Researcher: The target is a lysozyme inhibitor LprI family protein from Sphingobium, possibly a single domain of it: MISLLLLSEVVRYAPPPCHEKGQAGEERCAAAELAKAEKRLSVAWSKAVQTLRDPARRNTTKAFGQTPINLLTTEQKSWRAWRDAHCDVMAYSMQGTSGEALVRYDCKTGMTLDRVRILEGVGAS

The starting nanobody, numbered sequentially along its chain, is: QVQLQESGGGLVQPGGSLRLSCAASGSDFSRRVFGWYRQPPGKQREWVATILIGGHTLYADSVKGRFAISRDNAKNTVYLQMNDLKPEDTAVYYCNARRYYDESWGQGTQVTVSS

Computed backbone of the complex, before any changes:
Amino acid sequence: MISLLLLSEVVRYAPPPCHEKGQAGEERCAAAELAKAEKRLSVAWSKAVQTLRDPARRNTTKAFGQTPINLLTTEQKSWRAWRDAHCDVMAYSMQGTSGEALVRYDCKTGMTLDRVRILEGVGAS
Amino acid sequence: QVQLQESGGGLVQPGGSLRLSCAASGSDFSRRVFGWYRQPPGKQREWVATILIGGHTLYADSVKGRFAISRDNAKNTVYLQMNDLKPEDTAVYYCNARRYYDESWGQGTQVTVSS
Repeated sequence: MISLLLLSEVVRYAPPPCHEKGQAGEERCAAAELAKAEKRLSVAWSKAVQTLRDPARRNTTKAFGQTPINLLTTEQKSWRAWRDAHCDVMAYSMQGTSGEALVRYDCKTGMTLDRVRILEGVGAS
Repeated sequence: QVQLQESGGGLVQPGGSLRLSCAASGSDFSRRVFGWYRQPPGKQREWVATILIGGHTLYADSVKGRFAISRDNAKNTVYLQMNDLKPEDTAVYYCNARRYYDESWGQGTQVTVSS
């Protein structure tokens, strides 16, 4: 059974894979992969916010002085700080080597794609 | 959590080739970093190769150009192609998987390079 999510995913545009060679080329490819994941995150964020603004889908009143959008914004800031710190820890084992930046970029990309899937679940109940 | 099962080890002559496989069971295969490590007789475990989530590979200097790590996300399997094997490659080879701080090890497969 083919998932309808695969057929309807707005952020499924994927430019051709990066084929740059050498260590500097691989780092640029990894950075580009992170940039693509960041664009997907931005799209997922915008959709999540739109979902929370729809009064037909959510409570319209504040809870504890906070809107759902304010709560999610705080969560997103905390997540990003954690992502960056965690990936520094992961890259530490390669400190001072050619692999350090590659590990850091790859770690951030993986965590960013995980976050995209979490944000796509906003409003699911 | 992921369980790892290595296979493909054995006895091979110098200059020969082997392909190790690591079958992973559990969730999130495509979001894990995988590695191969080895423990030569009487020595500490040492890093051999890593394959990142994006498919980028890293190798220890001692195996560059002879070993190739790869992954097949559809089959939940990681491979280590070992070419031009030398007696110093004799070791137990372990598959390793990591997601965040969750780390898993296989039980190992013996590779012996001898005449």

Modeller: All structures and changes in binding here are predictions, not measurements.

Researcher: What does L52I do in the nanobody's CDR2?

Modeller: It is predicted to be severely damaging. Leu52 rests against the target's Leu102, Val103 and Asp106, whereas the mutant has no reliable placement on the target. Isoleucine is just as hydrophobic but branches closer to the backbone, so shape probably matters here.

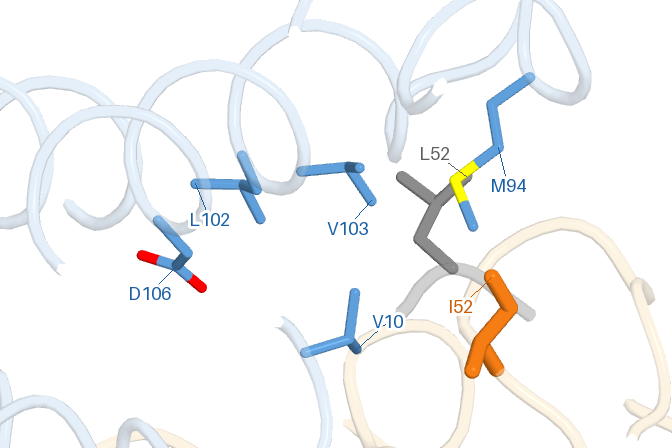
L52I near target Leu102, Val103 and Asp106, with the old side chain gray, the new one orange and target residues blue. Here and below, any dashes link polar atoms that lie close in one sampled model; the text follows the consensus of the predictions, so the two can differ.

Researcher: And Y100S, in CDR3?

Modeller: Computed binding goes down sharply. Tyr100 lies against the target's Trp82, His86 and Met111 and hydrogen-bonds to its Asp114. With serine, the complex cannot be modelled with confidence. Serine keeps a hydroxyl, but presumably lacks the reach and surface of the ring.

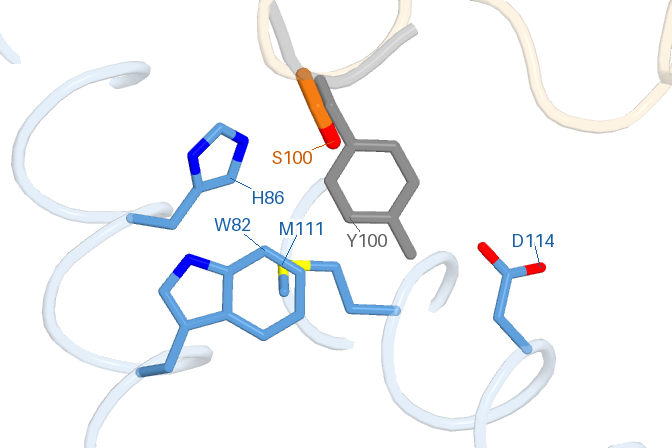
Y100S laid onto the earlier design's pose, with target Trp82, His86, Met111 and Asp114.

Researcher: What about H56L, in CDR2?

Modeller: That is computed to be highly unfavorable. His56 hydrogen-bonds to the target's Glu26 and touches its Leu102. Leucine has neither the polar atoms nor the flat ring, and with no trustworthy pose for the mutant, it is unclear which loss matters.

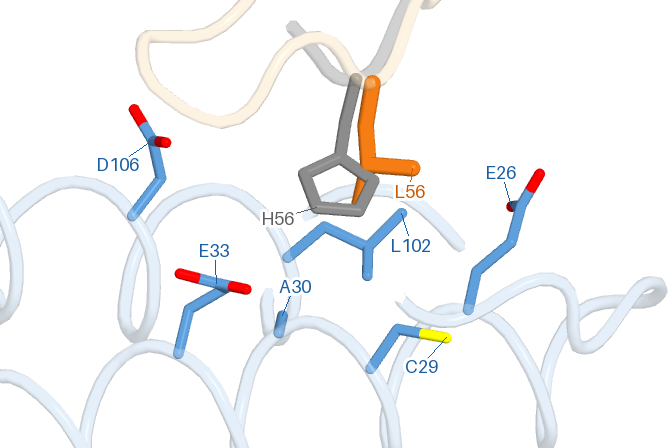
H56L with target Glu26, Cys29, Ala30 and Leu102.

Researcher: How does H56F compare?

Modeller: Computed binding goes up, and this mutant becomes the current lead. Phe56 gives up the hydrogen bond to Glu26, keeps the Leu102 contact and also meets the target's Cys29 and Ala30. Taken with the leucine result, this suggests that the site rewards a flat aromatic ring and can do without the hydrogen bond.

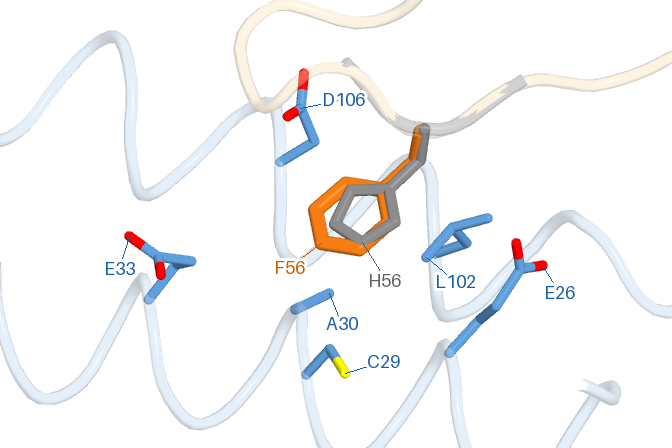
H56F with target Glu26, Cys29, Ala30 and Leu102.

Researcher: With Phe56 in place, what does R31Y do in CDR1?

Modeller: It is predicted to be tolerated, with essentially no change, so the current lead keeps arginine. Arg31 touches the target's Leu113 and forms a salt bridge with its Asp114. Tyrosine loses the bridge but lies against target Tyr13, Leu113 and Arg117. The nanobody's Ile53 also gains contact with Tyr13 and Asp106, and its Phe56 with Cys18. The added packing may offset the lost charge pair.

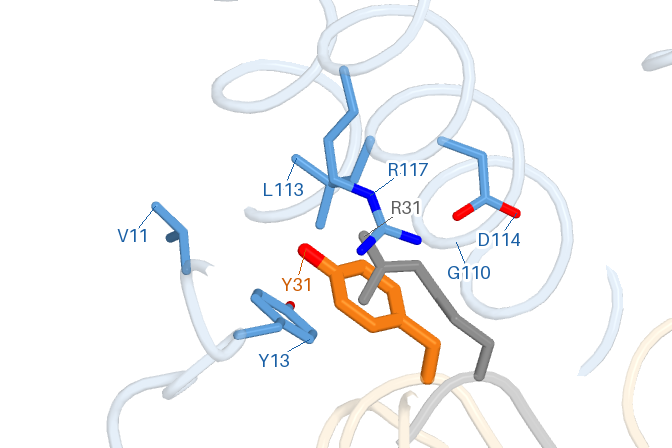
R31Y with target Tyr13, Leu113, Asp114 and Arg117.

Researcher: What happens with I53V, in CDR2?

Modeller: The edit is computed to be unfavorable. Both residues hydrogen-bond to the target's Asp106 through their backbone, so the contacts do not explain the decline.

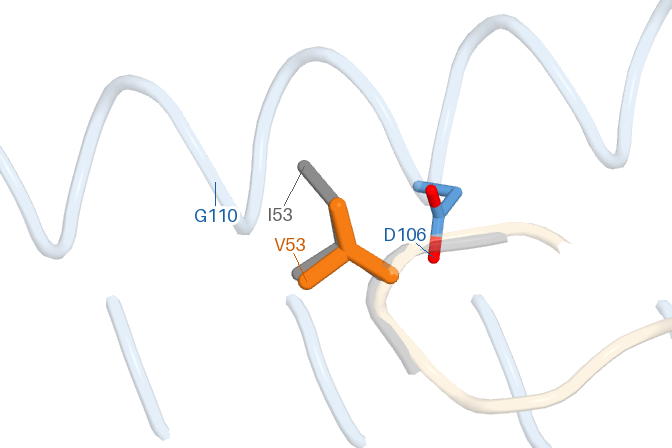
I53V with target Asp106 and Gly110.

Researcher: And L52V?

Modeller: Computed binding goes down steeply. Valine still touches the target's Asp106 but loses Leu102 and Val103. Like isoleucine, it branches next to the backbone, so leucine's more distant fork seems to be what fits this hydrophobic patch.

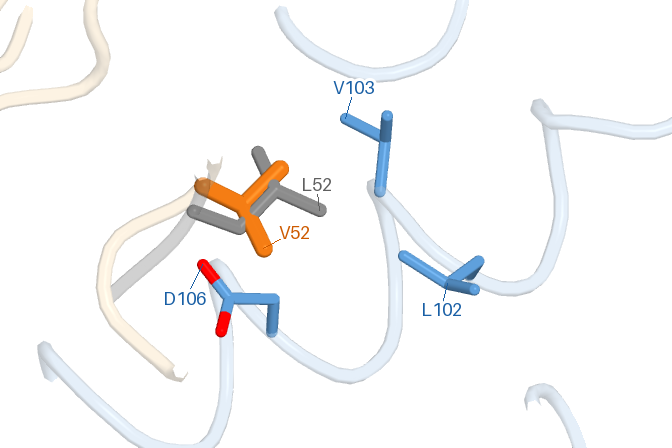
L52V with target Leu102, Val103 and Asp106.

Researcher: What does G54A do in the same loop?

Modeller: It is predicted to be advantageous, and Ala54 joins Phe56 in the current lead. The backbone hydrogen bond to the target's Asp106 remains, while the nanobody's Ile53 now reaches target Gly110 and its Phe56 reaches Glu33. Alanine is less flexible than glycine, so it may steady the loop in a shape that seats its neighbors better.

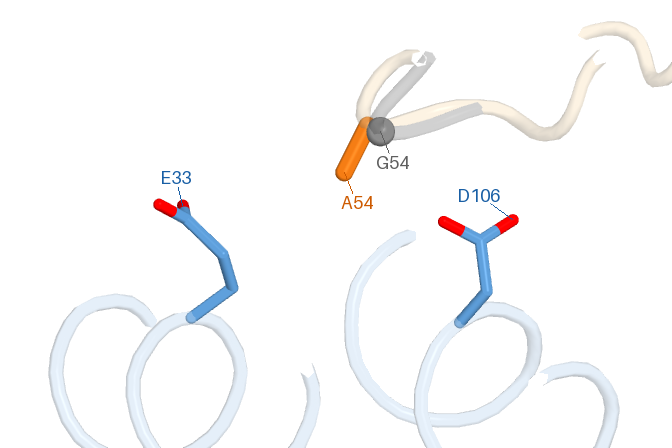
G54A with target Glu33 and Asp106.

Researcher: From there, how does A54F fare?

Modeller: Computed binding goes down. The ring meets the target's Pro15, Thr109, Gly110 and Leu113, and the backbone bond to Asp106 survives. However, the nanobody's Arg31 loses Leu113, Ile53 loses Gly110, and Phe56 trades Glu33 for Glu26. The ring appears to make its contacts at its neighbors' expense.

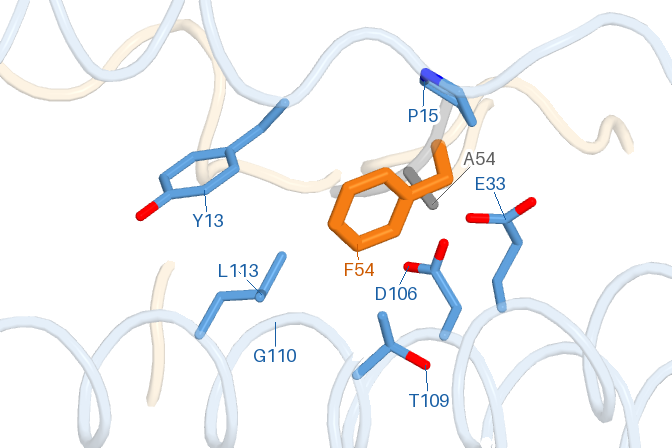
A54F with target Pro15, Asp106, Thr109, Gly110 and Leu113.

Researcher: What does L52I do now that Ala54 and Phe56 are present?

Modeller: It is again predicted to be severely damaging. Where leucine contacts the target's Leu102, Val103 and Asp106, isoleucine leaves no dependable model of the complex. The nearby edits do not appear to relax the preference for leucine.

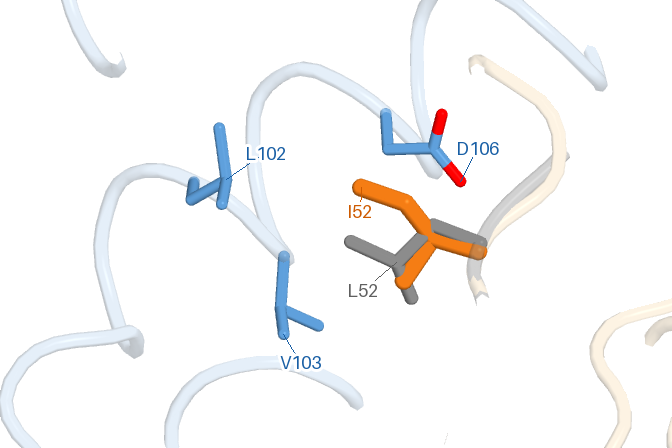
L52I with target Leu102, Val103 and Asp106.

Researcher: What about L58D, further along CDR2?

Modeller: That is computed to be very unfavorable. Leu58 only grazes the target's Met94, Gly99, Leu102 and Val103. Aspartate holds no lasting contact, and the nanobody's Phe56 loses Glu33. A charge is probably costly beside this nonpolar surface, since it sheds water without finding a partner.

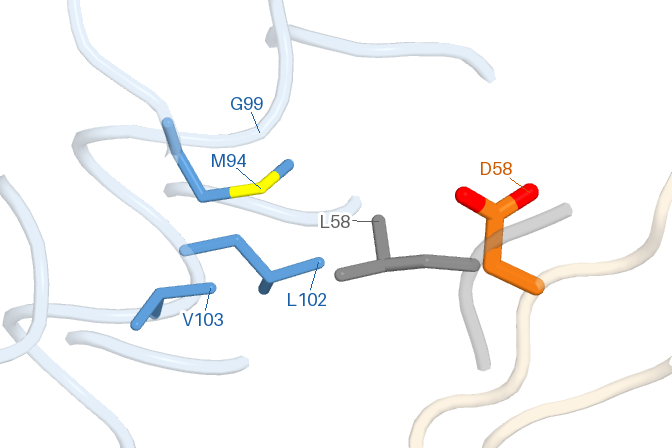
L58D with target Met94, Gly99, Leu102 and Val103.

Researcher: And L58H?

Modeller: Computed binding goes down, though less than with aspartate. Of leucine's light contacts, histidine retains only a brush with the target's Leu102. Being polar but mostly uncharged, it may be a milder mismatch.

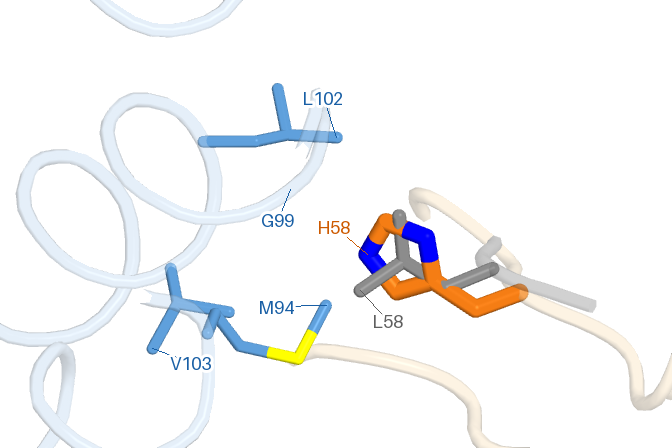
L58H with target Met94, Gly99, Leu102 and Val103.

Researcher: What does reversing a charge with R31D do?

Modeller: It is predicted to be damaging. Arg31 pairs with the target's Asp114 while sitting near its like-charged Arg117. Aspartate inverts this, pairing with Arg117 while sitting near Asp114. It also loses the Leu113 contact, and Phe56 loses Glu33. Arginine and tyrosine both reach Leu113 without repelling Asp114, which may be why both do better.

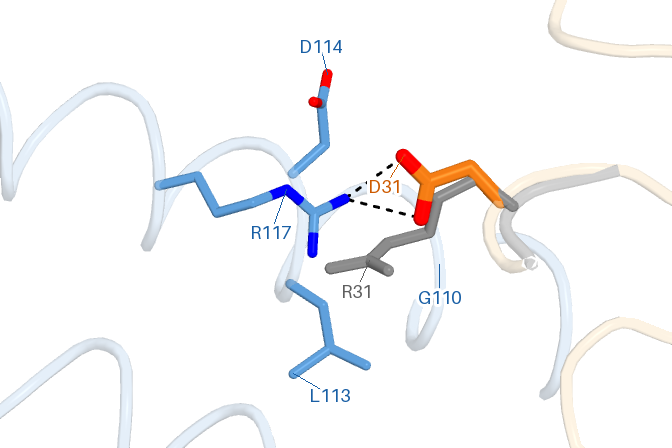
R31D with target Leu113, Asp114 and Arg117.

Researcher: How does Y100V fare?

Modeller: Computed binding goes down heavily, and no convincing bound arrangement emerges. Valine is hydrophobic, but is probably too short to span the target's Trp82, His86 and Met111, and its side chain cannot hydrogen-bond to Asp114. Since serine also lacks the ring, these mutants do not show how much tyrosine's hydroxyl contributes by itself.

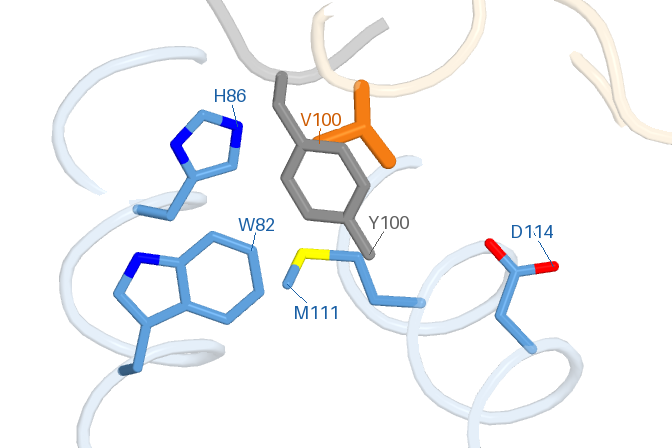
Y100V with target Trp82, His86, Met111 and Asp114.

Researcher: And A54N?

Modeller: It is computed to be strongly unfavorable. Asparagine keeps the backbone bond to the target's Asp106, adds a side-chain hydrogen bond to it and touches Glu33. Yet Ile53 loses Gly110 and Phe56 loses Glu33, just as with phenylalanine here. Side chains larger than alanine seem to unsettle the loop, although the contacts do not explain why asparagine costs more.

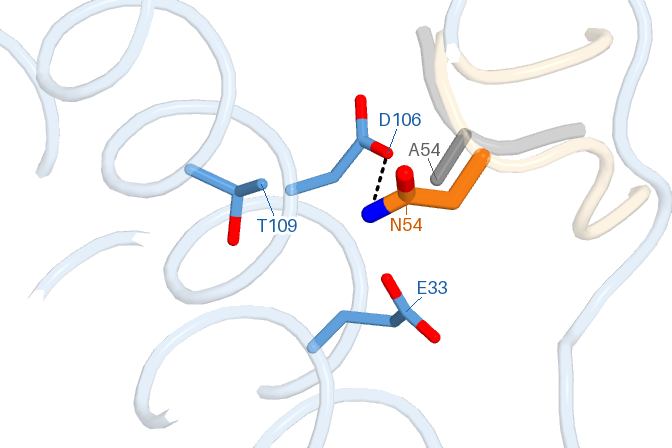
A54N with target Glu33, Asp106 and Thr109.

Researcher: What does L58E do?

Modeller: It is predicted to be very damaging. Glutamate skims the target's Gly99 and Leu102 but loses leucine's slight contact with Met94 and Val103. As the longer acid fares about as poorly as aspartate, charge looks more to blame than reach.

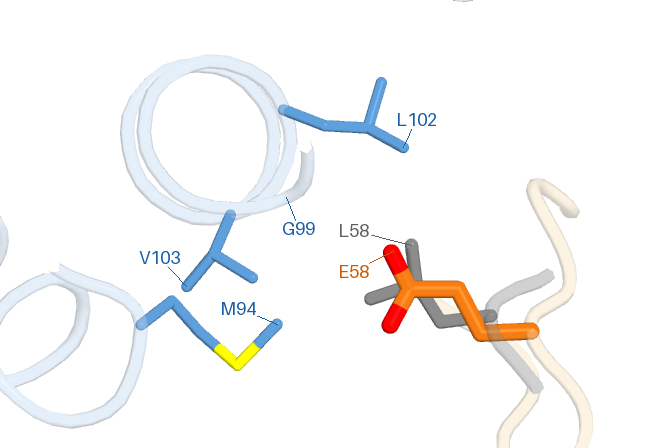
L58E with target Met94, Gly99, Leu102 and Val103.

Researcher: What about Y101D, in CDR3?

Modeller: Computed binding goes down by a wide margin. Tyr101 covers the target's His86, Val89 and Met90, while aspartate scarcely reaches His86. Contacts shift elsewhere too: the nanobody's Trp47 gains Met94, Ile53 trades Gly110 for Tyr13, Phe56 trades Glu33 for Cys18, and Arg31 loses Leu113. The ring may help set how the whole nanobody sits.

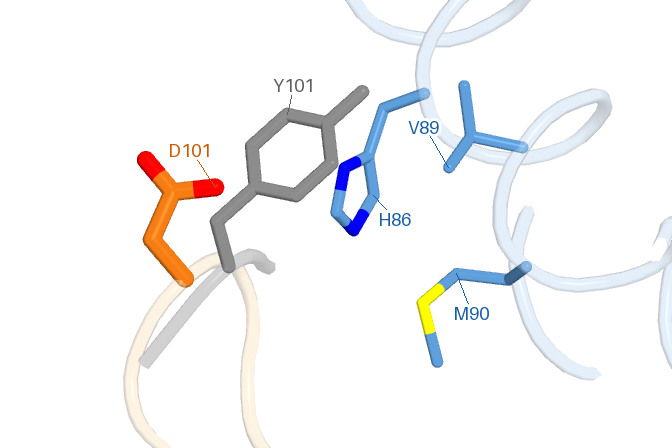
Y101D with target His86, Val89 and Met90.

Researcher: And Y101N?

Modeller: It is computed to be unfavorable, though less so than aspartate. Asparagine likewise makes only a glancing contact with the target's His86, and Phe56 loses Glu33. The two replacements are similar in size, which suggests that losing the ring is costly and a negative charge adds to the cost.

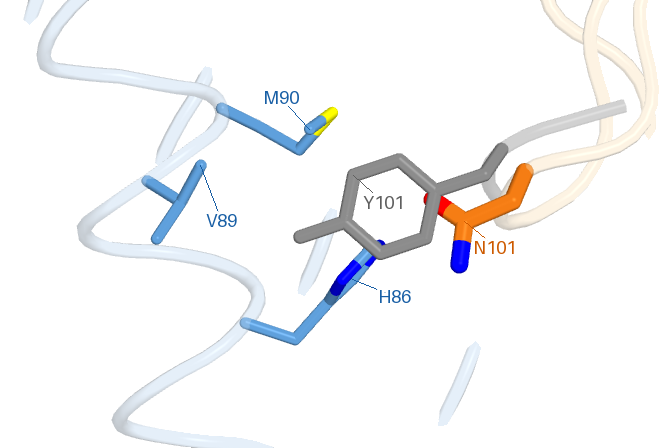
Y101N with target His86, Val89 and Met90.

Researcher: Which design is best overall?

Modeller: The one carrying H56F and G54A. Its predicted binding is far better than the starting nanobody's, though the modelled interface is only moderately confident. Its sequence is: QVQLQESGGGLVQPGGSLRLSCAASGSDFSRRVFGWYRQPPGKQREWVATILIAGFTLYADSVKGRFAISRDNAKNTVYLQMNDLKPEDTAVYYCNARRYYDESWGQGTQVTVSS

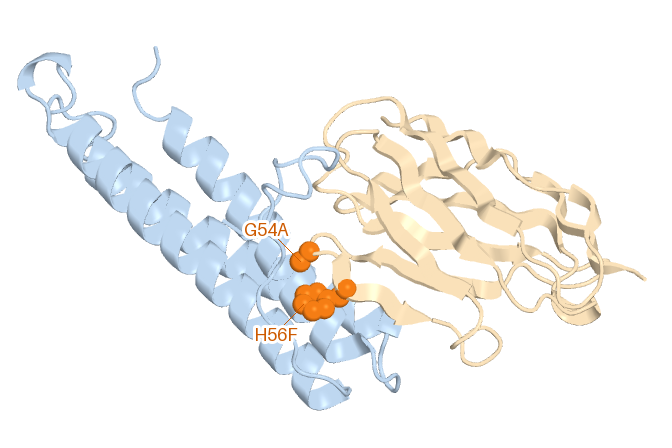
The whole final complex, with the target pale blue, the nanobody pale orange and the side chains changed by G54A and H56F as orange spheres.

Researcher: What does this target want from a binder?

Modeller: The predictions favor well-fitted nonpolar and aromatic side chains against its helices, with polar links to its Asp106 and Asp114.

In CDR2, they favor Leu52 against the target's Leu102 and Val103, Ile53 and a small Ala54 with their backbones bonded to Asp106, an aromatic Phe56 over Cys29, Ala30 and Glu33, and a nonpolar Leu58. In CDR3, they favor Tyr100 against Trp82, His86 and Met111, and Tyr101 over His86, Val89 and Met90. The nanobody's Arg99 forms a salt bridge with Asp114, but no mutant tests it. In CDR1, position 31 accepts arginine or tyrosine, both long enough to reach the target's Leu113.

They disfavor isoleucine or valine at the nanobody's position 52, valine at 53, phenylalanine or asparagine at 54, leucine at 56, histidine at 58, small replacements for either CDR3 tyrosine, and acidic side chains at 31, 58 or 101. An extra contact or hydrogen bond appears to be a poor trade when it displaces the packing of neighboring residues.